A lone tryptophan sits among methionines and charged side chains at this site on the target, a HAD family phosphatase from Clostridia.

The target sequence is: MSLRLVIFDVDGLLLDTERVWKCAWQETTGFLHLQIAPEQFDRLIGRNGQDYQDRLKDILKDQCGVEEFMNEMRRIGMEKLKTELRLKPGAVELLKYLSGAGIERAIATATERNLTEERLRRMGVDSYFQCVCCGDEIRRRKPFPDIYLKVLEMTGCPPKRALVLEDSPVGVEAAYRAGIPCIMIPDVIKPGPDERGRAECILNSLFEAKKKIEEKLHAENVVQ

The starting minibinder, 86 residues long, is: SRLSPEDLRRELAELRYFFDYFFGDFSFLDDIDLDDGDYTVAEVEYRGRPALAYVFVVGDKILILLQFPDDRVFFLFFDLSRRRRR

Folding the sequences together gives this model.
Amino acid sequence: MSLRLVIFDVDGLLLDTERVWKCAWQETTGFLHLQIAPEQFDRLIGRNGQDYQDRLKDILKDQCGVEEFMNEMRRIGMEKLKTELRLKPGAVELLKYLSGAGIERAIATATERNLTEERLRRMGVDSYFQCVCCGDEIRRRKPFPDIYLKVLEMTGCPPKRALVLEDSPVGVEAAYRAGIPCIMIPDVIKPGPDERGRAECILNSLFEAKKKIEEKLHAENVVQ
Amino acid sequence: SRLSPEDLRRELAELRYFFDYFFGDFSFLDDIDLDDGDYTVAEVEYRGRPALAYVFVVGDKILILLQFPDDRVFFLFFDLSRRRRR
């Protein structure tokens, strides 16, 4: 089946959001005058919910409450996201290639629409996308397939003519459940057995993804 | 002065992004109806500082927004369902 559509996640795939949050952790430590070795925050990578809060409490000890740290980190990190966020390397090159090859581009992100559109515009890439599907527009988030199924519905693209680019286990699972081939480009969470079994392949960068898609399109032209 | 429903909507939208990123449990924010007044406002003291508390209760989840006199807003979040499962 010939490729028609590439569906992009945003945070950790197009945008280097995790780098900004790591800087926010470190700046928050300084702002609150905490005595914490920077490597202690590695214990938080890939964690969420109560597990994240319990680990953070253990890192902070008696120096600071979890709520106080999280509130200051939110303030500092949200400001940094306005000023320090950058496209991941290879993003522009891949988008230009897909545009020139006549392959449609769509966004599937957990981030709400207003913030997503502001960020894409600020990065100068908003015009590359024919379809943008945001977290505030779906009922169930990744790893449920809802957002990817919505993109397929909005574009009229069959699942097997689409390709998802994702950085996270929950994103890979969402694509898998939607029946869409997925290339994983890990950011902060390393792939496990599930991702290796569900992703079409695992690559190190958007440059490698561009090369993989070039090969895919070349093979399609030879068979035609 | 008190946060308007529009101000609260903006704060909740930012928190939804933050919750999605760090907590992984954000669906309860969709169930808050700001226009129907699904929250309580109270004058409180937080760590020796006066604040206005905007209290949202959705099932076993409690979200509190604390508005300080300098207009900074803190959140406090409690999930009572986790206590029952332990």

All structures and binding effects here are computed, not measured, and may be mistaken.

The binder's first helix lies against target Trp21, Met70, Arg74 and Met78, while its fourth strand runs past target Asn71. Each variant is made from and compared with the reference, the best design so far.

Does E14D hurt binding? No, predicted binding is essentially unchanged. In the binder's first helix, Glu14 forms a salt bridge with target Arg74 and touches Met78. The shorter aspartate keeps only the Met78 contact, suggesting that this bridge is dispensable. The starting design remains the reference.

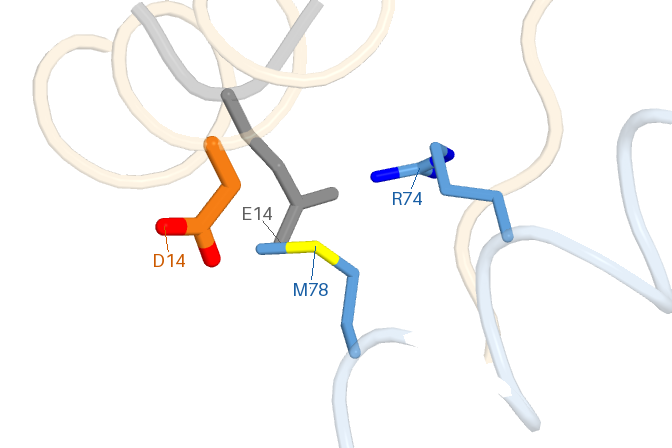
E14D is shown with target Arg74 and Met78, with the old side chain gray, the new one orange and target residues blue. Throughout, dashed lines are the polar contacts of just the one model drawn; the text follows the consensus of the predictions, so the two can differ.

What verdict would you give L15D? Unfavourable; predicted binding goes down. Binder Leu15 rests against target Arg74, whereas aspartate meets Met78 in a shifted pose. Binder Tyr17 also loses target Met78, Leu81 and Leu115, so leucine may help seat the helix.

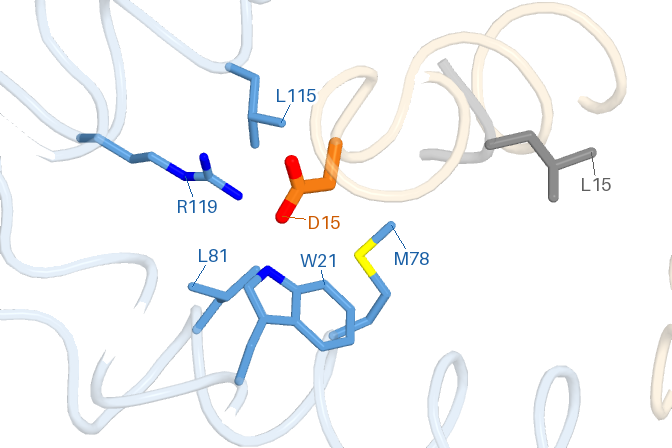
L15D is shown near target Trp21, Met78, Leu81, Leu115 and Arg119, with the old binder laid onto the new pose.

Does D31N+F75L impair binding? Yes, predicted binding is severely impaired. Binder loop position 31 makes no lasting target contact either way. On the fourth strand, Leu75 keeps the backbone hydrogen bond to target Asn71 but loses phenylalanine's packing against Met70, Asn71 and Arg74. Binder Glu11 also loses its bridge to Arg74. The missing ring may matter, although neither substitution is tested alone.

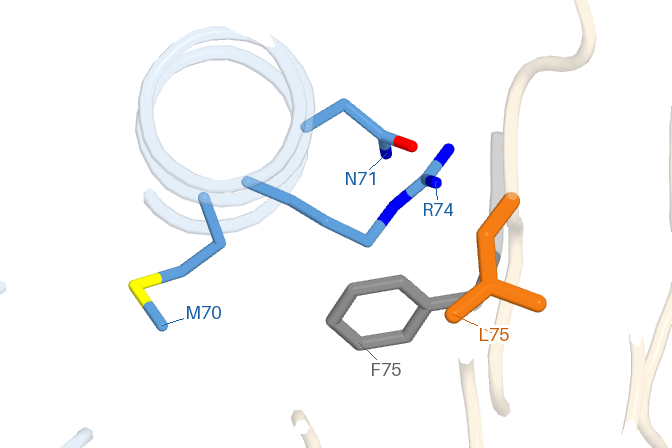
F75L is shown with target Met70, Asn71 and Arg74.

Does Y21H+F23M bind more tightly or more loosely than the reference? More tightly, by prediction, and it becomes the new reference. In the first helix, His21 keeps tyrosine's hydrogen bond to target Glu18 and contact with Trp21, but no longer packs against Thr17 or Glu18. Binder Met23 retains target Gln53 while giving up Met70 and a backbone hydrogen bond with Gly49. These losses do not explain the gain, and neither substitution can be credited separately.

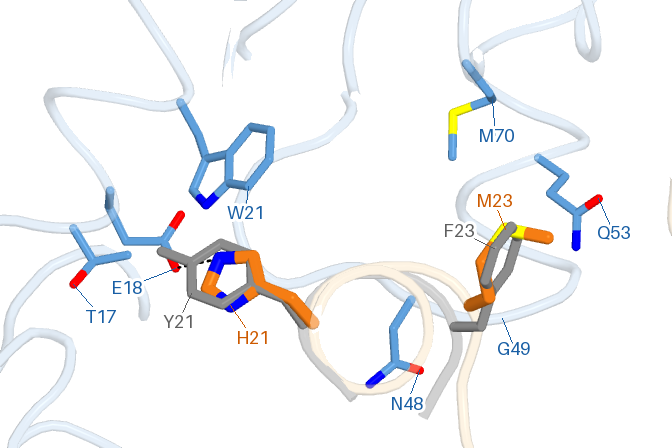
Y21H+F23M is shown with target Thr17, Glu18, Trp21, Asn48, Gly49, Gln53 and Met70.

Should we expect E14Y to leave binding intact, or change it? The predicted change is for the worse. Tyrosine keeps target Met78 and reaches Leu115, but forfeits the Arg74 salt bridge. Since aspartate loses that bridge harmlessly, the cost may come from added bulk or from removing negative charge near the arginine.

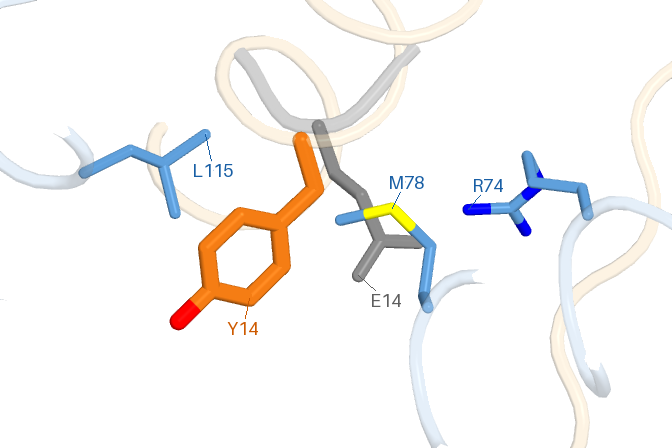
E14Y is shown with target Arg74, Met78 and Leu115.

Is L15I harmful or helpful to the complex? Harmful, as modelled. Both side chains lean on target Arg74, so the contacts offer no explanation. Isoleucine branches closer to the backbone and may suit this helix less well.

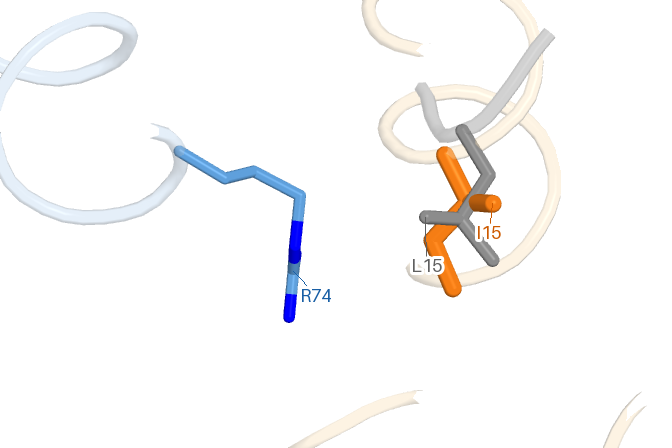
L15I is shown with target Arg74.

Does L3F hurt binding? No, it is predicted to help, and it joins Y21H+F23M in the reference. Neither leucine nor phenylalanine at this binder loop position holds a target contact. Elsewhere, binder Asp20 gains packing and a backbone hydrogen bond with target Arg141, and binder Arg16 no longer sits near that like charge. Any benefit is presumably indirect.

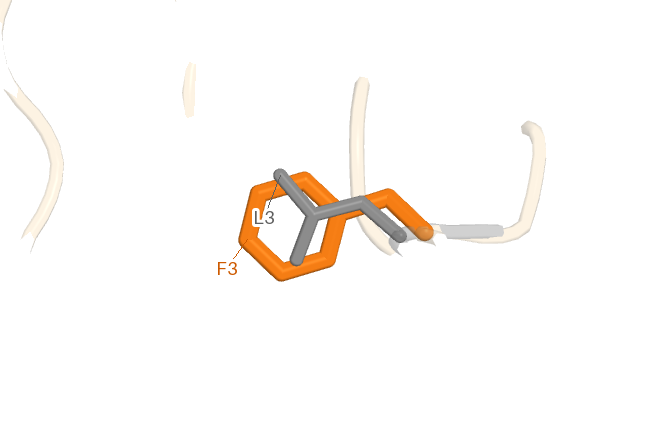
L3F is shown with no target residue close enough to draw.

What is the verdict on Y17R+F74Y? Unfavourable; computed binding falls. Binder Tyr17 nestles among target Trp21, Met78, Leu81, Thr111, Leu115 and Arg119, hydrogen bonding to the last. Arginine keeps only Leu115 and adds a salt bridge with Glu112. On the strand, binder Tyr74 retains target Asn71 and adds packing and a hydrogen bond with Glu72. The new polar contacts may not repay the lost aromatic packing, though the two effects are entangled.

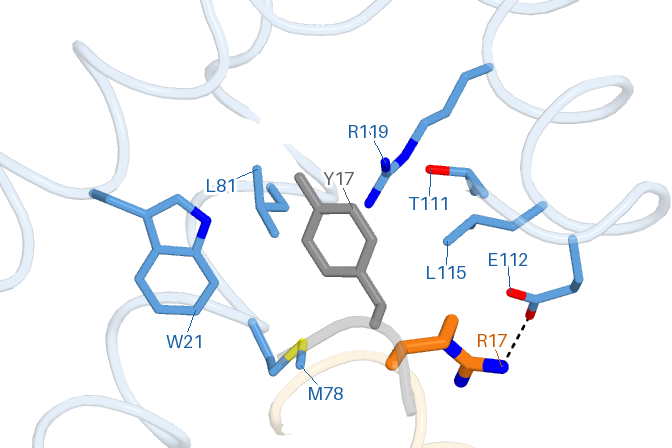
Y17R is shown with target Trp21, Met78, Leu81, Thr111, Glu112, Leu115 and Arg119.

Does E14D+F22Q impair binding? Yes, the predicted loss is large. Binder Asp14 again lacks the bridge to target Arg74. Binder Phe22 fits against target Trp21, Tyr52, Met70 and Met73, with a backbone hydrogen bond to Gly49; glutamine only touches Trp21 and hydrogen bonds to Tyr52. Because E14D alone is neutral in the starting design, the likelier cause is F22Q, which puts a polar amide into an oily patch.

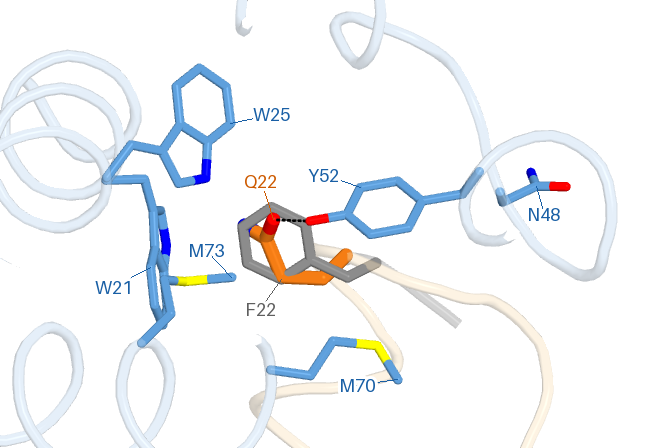
F22Q is shown with target Trp21, Trp25, Asn48, Tyr52, Met70 and Met73.

Would Y17E+F75W bind more tightly or more loosely than the reference? More loosely, the prediction says. Binder Glu17 trades tyrosine's broad packing for a hydrogen bond to target Thr111 and a salt bridge with Arg119, and lies near the negative Asp11. Binder Trp75 gains target Met70 and another hydrogen bond to Asn71 but leaves Arg74, which also loses its bond to the backbone of binder Val73. Either substitution could be responsible.

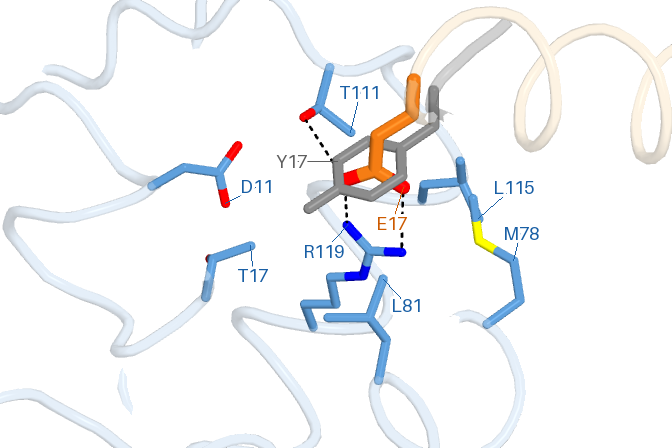
Y17E is shown with target Asp11, Thr17, Met78, Leu81, Thr111, Leu115 and Arg119.

Should A13G+R72K leave binding intact, or change it? Expect a change for the worse. Binder position 13 only grazes target Glu112 either way. On the strand, Lys72 reproduces arginine's salt bridge with target Glu72 and its contact with the like-charged Arg75. Binder Asp20 loses its backbone bond to target Arg141, but the substituted residues' contacts explain little. Glycine might loosen the helix.

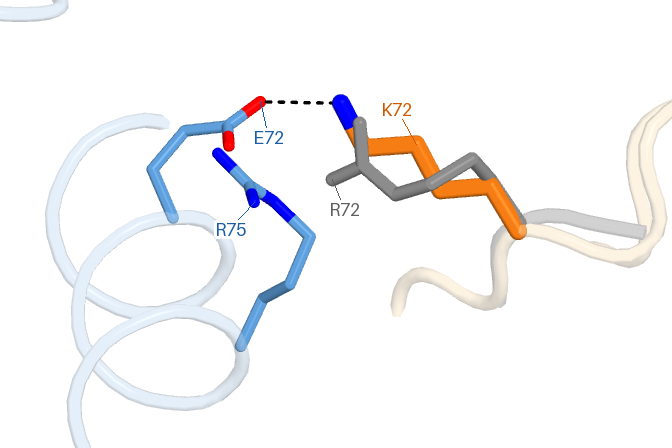
R72K is shown with target Glu72 and Arg75.

Is A13K+F18Y harmful or helpful? Harmful to predicted binding. Binder Lys13 brushes target Asn114 instead of Glu112. Binder Tyr18 keeps phenylalanine's contacts with target Trp21, Met70, Met73 and Arg74 and adds a hydrogen bond to the Met70 backbone, while binder Tyr17 loses Trp21. Accommodating the hydroxyl may disturb neighbouring packing, but the lysine could also contribute.

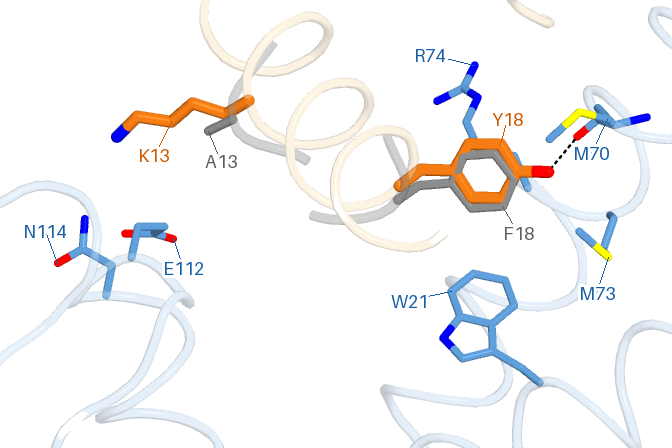
A13K+F18Y is shown with target Trp21, Met70, Met73, Arg74, Glu112 and Asn114.

Does E14V+R82K hurt binding? Yes, it hurts predicted binding greatly. Binder Val14 touches target Met78 but cannot bridge to Arg74, and in a binder loop, Lys82 loses arginine's contact with target Gln50. Like tyrosine, valine removes the charge at position 14, and it is a poor helix former, but its share of the loss is unknown.

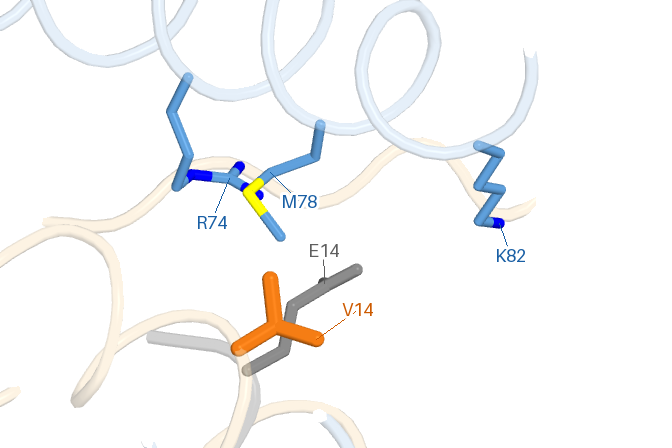
E14V is shown with target Arg74, Met78 and Lys82.

What verdict does F74R earn? Unfavourable; modelled binding declines. Both side chains at this strand position contact target Asn71. Elsewhere, binder Glu11 gains a bridge to target Arg74, but binder His21 loses its hydrogen bond to target Glu18, and binder Asp20 loses its packing and backbone bond with target Arg141. The cost may lie in these distant adjustments.

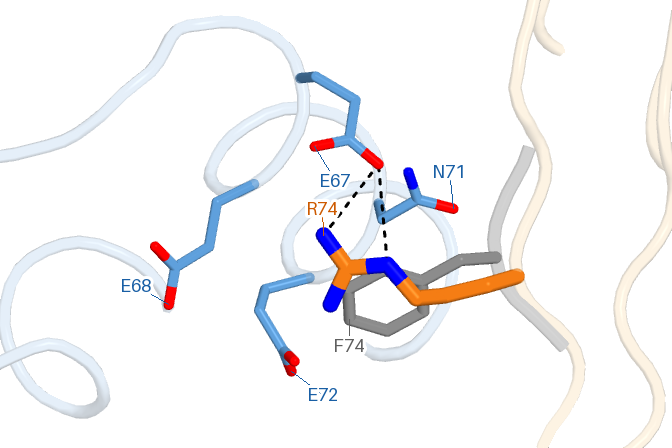
F74R is shown with target Glu67, Glu68, Asn71 and Glu72.

Does F18K impair binding? Yes, predicted binding drops sharply. Lysine abandons the ring's place among target Trp21, Met70, Met73 and Arg74, instead meeting Met78 and Leu115 and pairing with Glu112. The pose shifts, and binder Tyr17 loses target Trp21, Met78 and Leu81. This largely nonpolar pocket probably cannot accommodate the charge.

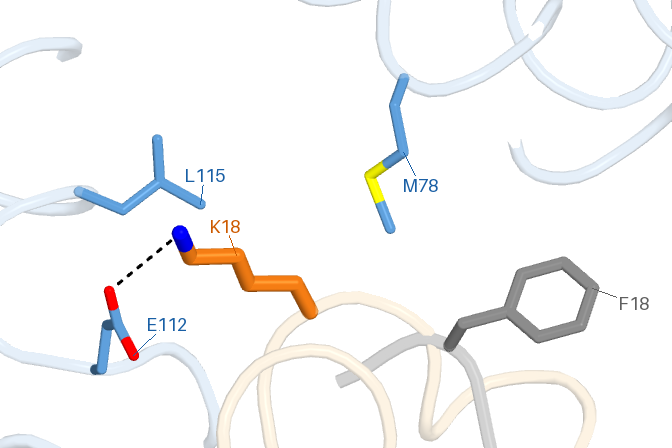
F18K is shown near target Met78, Glu112 and Leu115, with the old binder laid onto the new pose.

The best design carries L3F+Y21H+F23M. It is predicted to bind far better than the start, with a confidently modelled interface.

Its sequence is: SRFSPEDLRRELAELRYFFDHFMGDFSFLDDIDLDDGDYTVAEVEYRGRPALAYVFVVGDKILILLQFPDDRVFFLFFDLSRRRRR

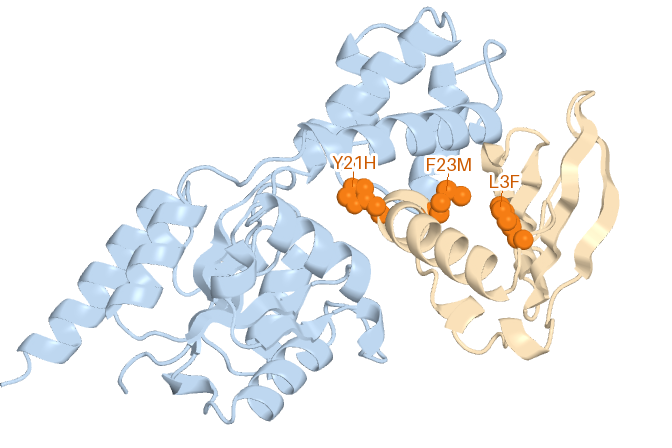
The final complex shows the target pale blue, the binder pale orange and the L3F+Y21H+F23M side chains as orange spheres.

For this target, the predictions favour a binder helix presenting aromatic rings around target Trp21: Tyr17 toward Met78, Leu115 and Arg119, and Phe18 and Phe22 toward Met70 and Met73. Beside these rings, they favour leucine at binder position 15, an acidic residue at 14, and His21 together with Met23. Binder Phe3 appears to help indirectly. The strand fares best with Phe74 and Phe75 against target Asn71, while binder Asp25, Arg47 and Arg72 supply opposite charges for target Arg141, Glu68 and Glu72.

The predictions discourage replacing the central rings with charged or polar side chains, although much of that evidence comes from paired substitutions. They also caution against assuming that a conservative swap is harmless, or that a new salt bridge or hydrogen bond will make up for lost nonpolar packing.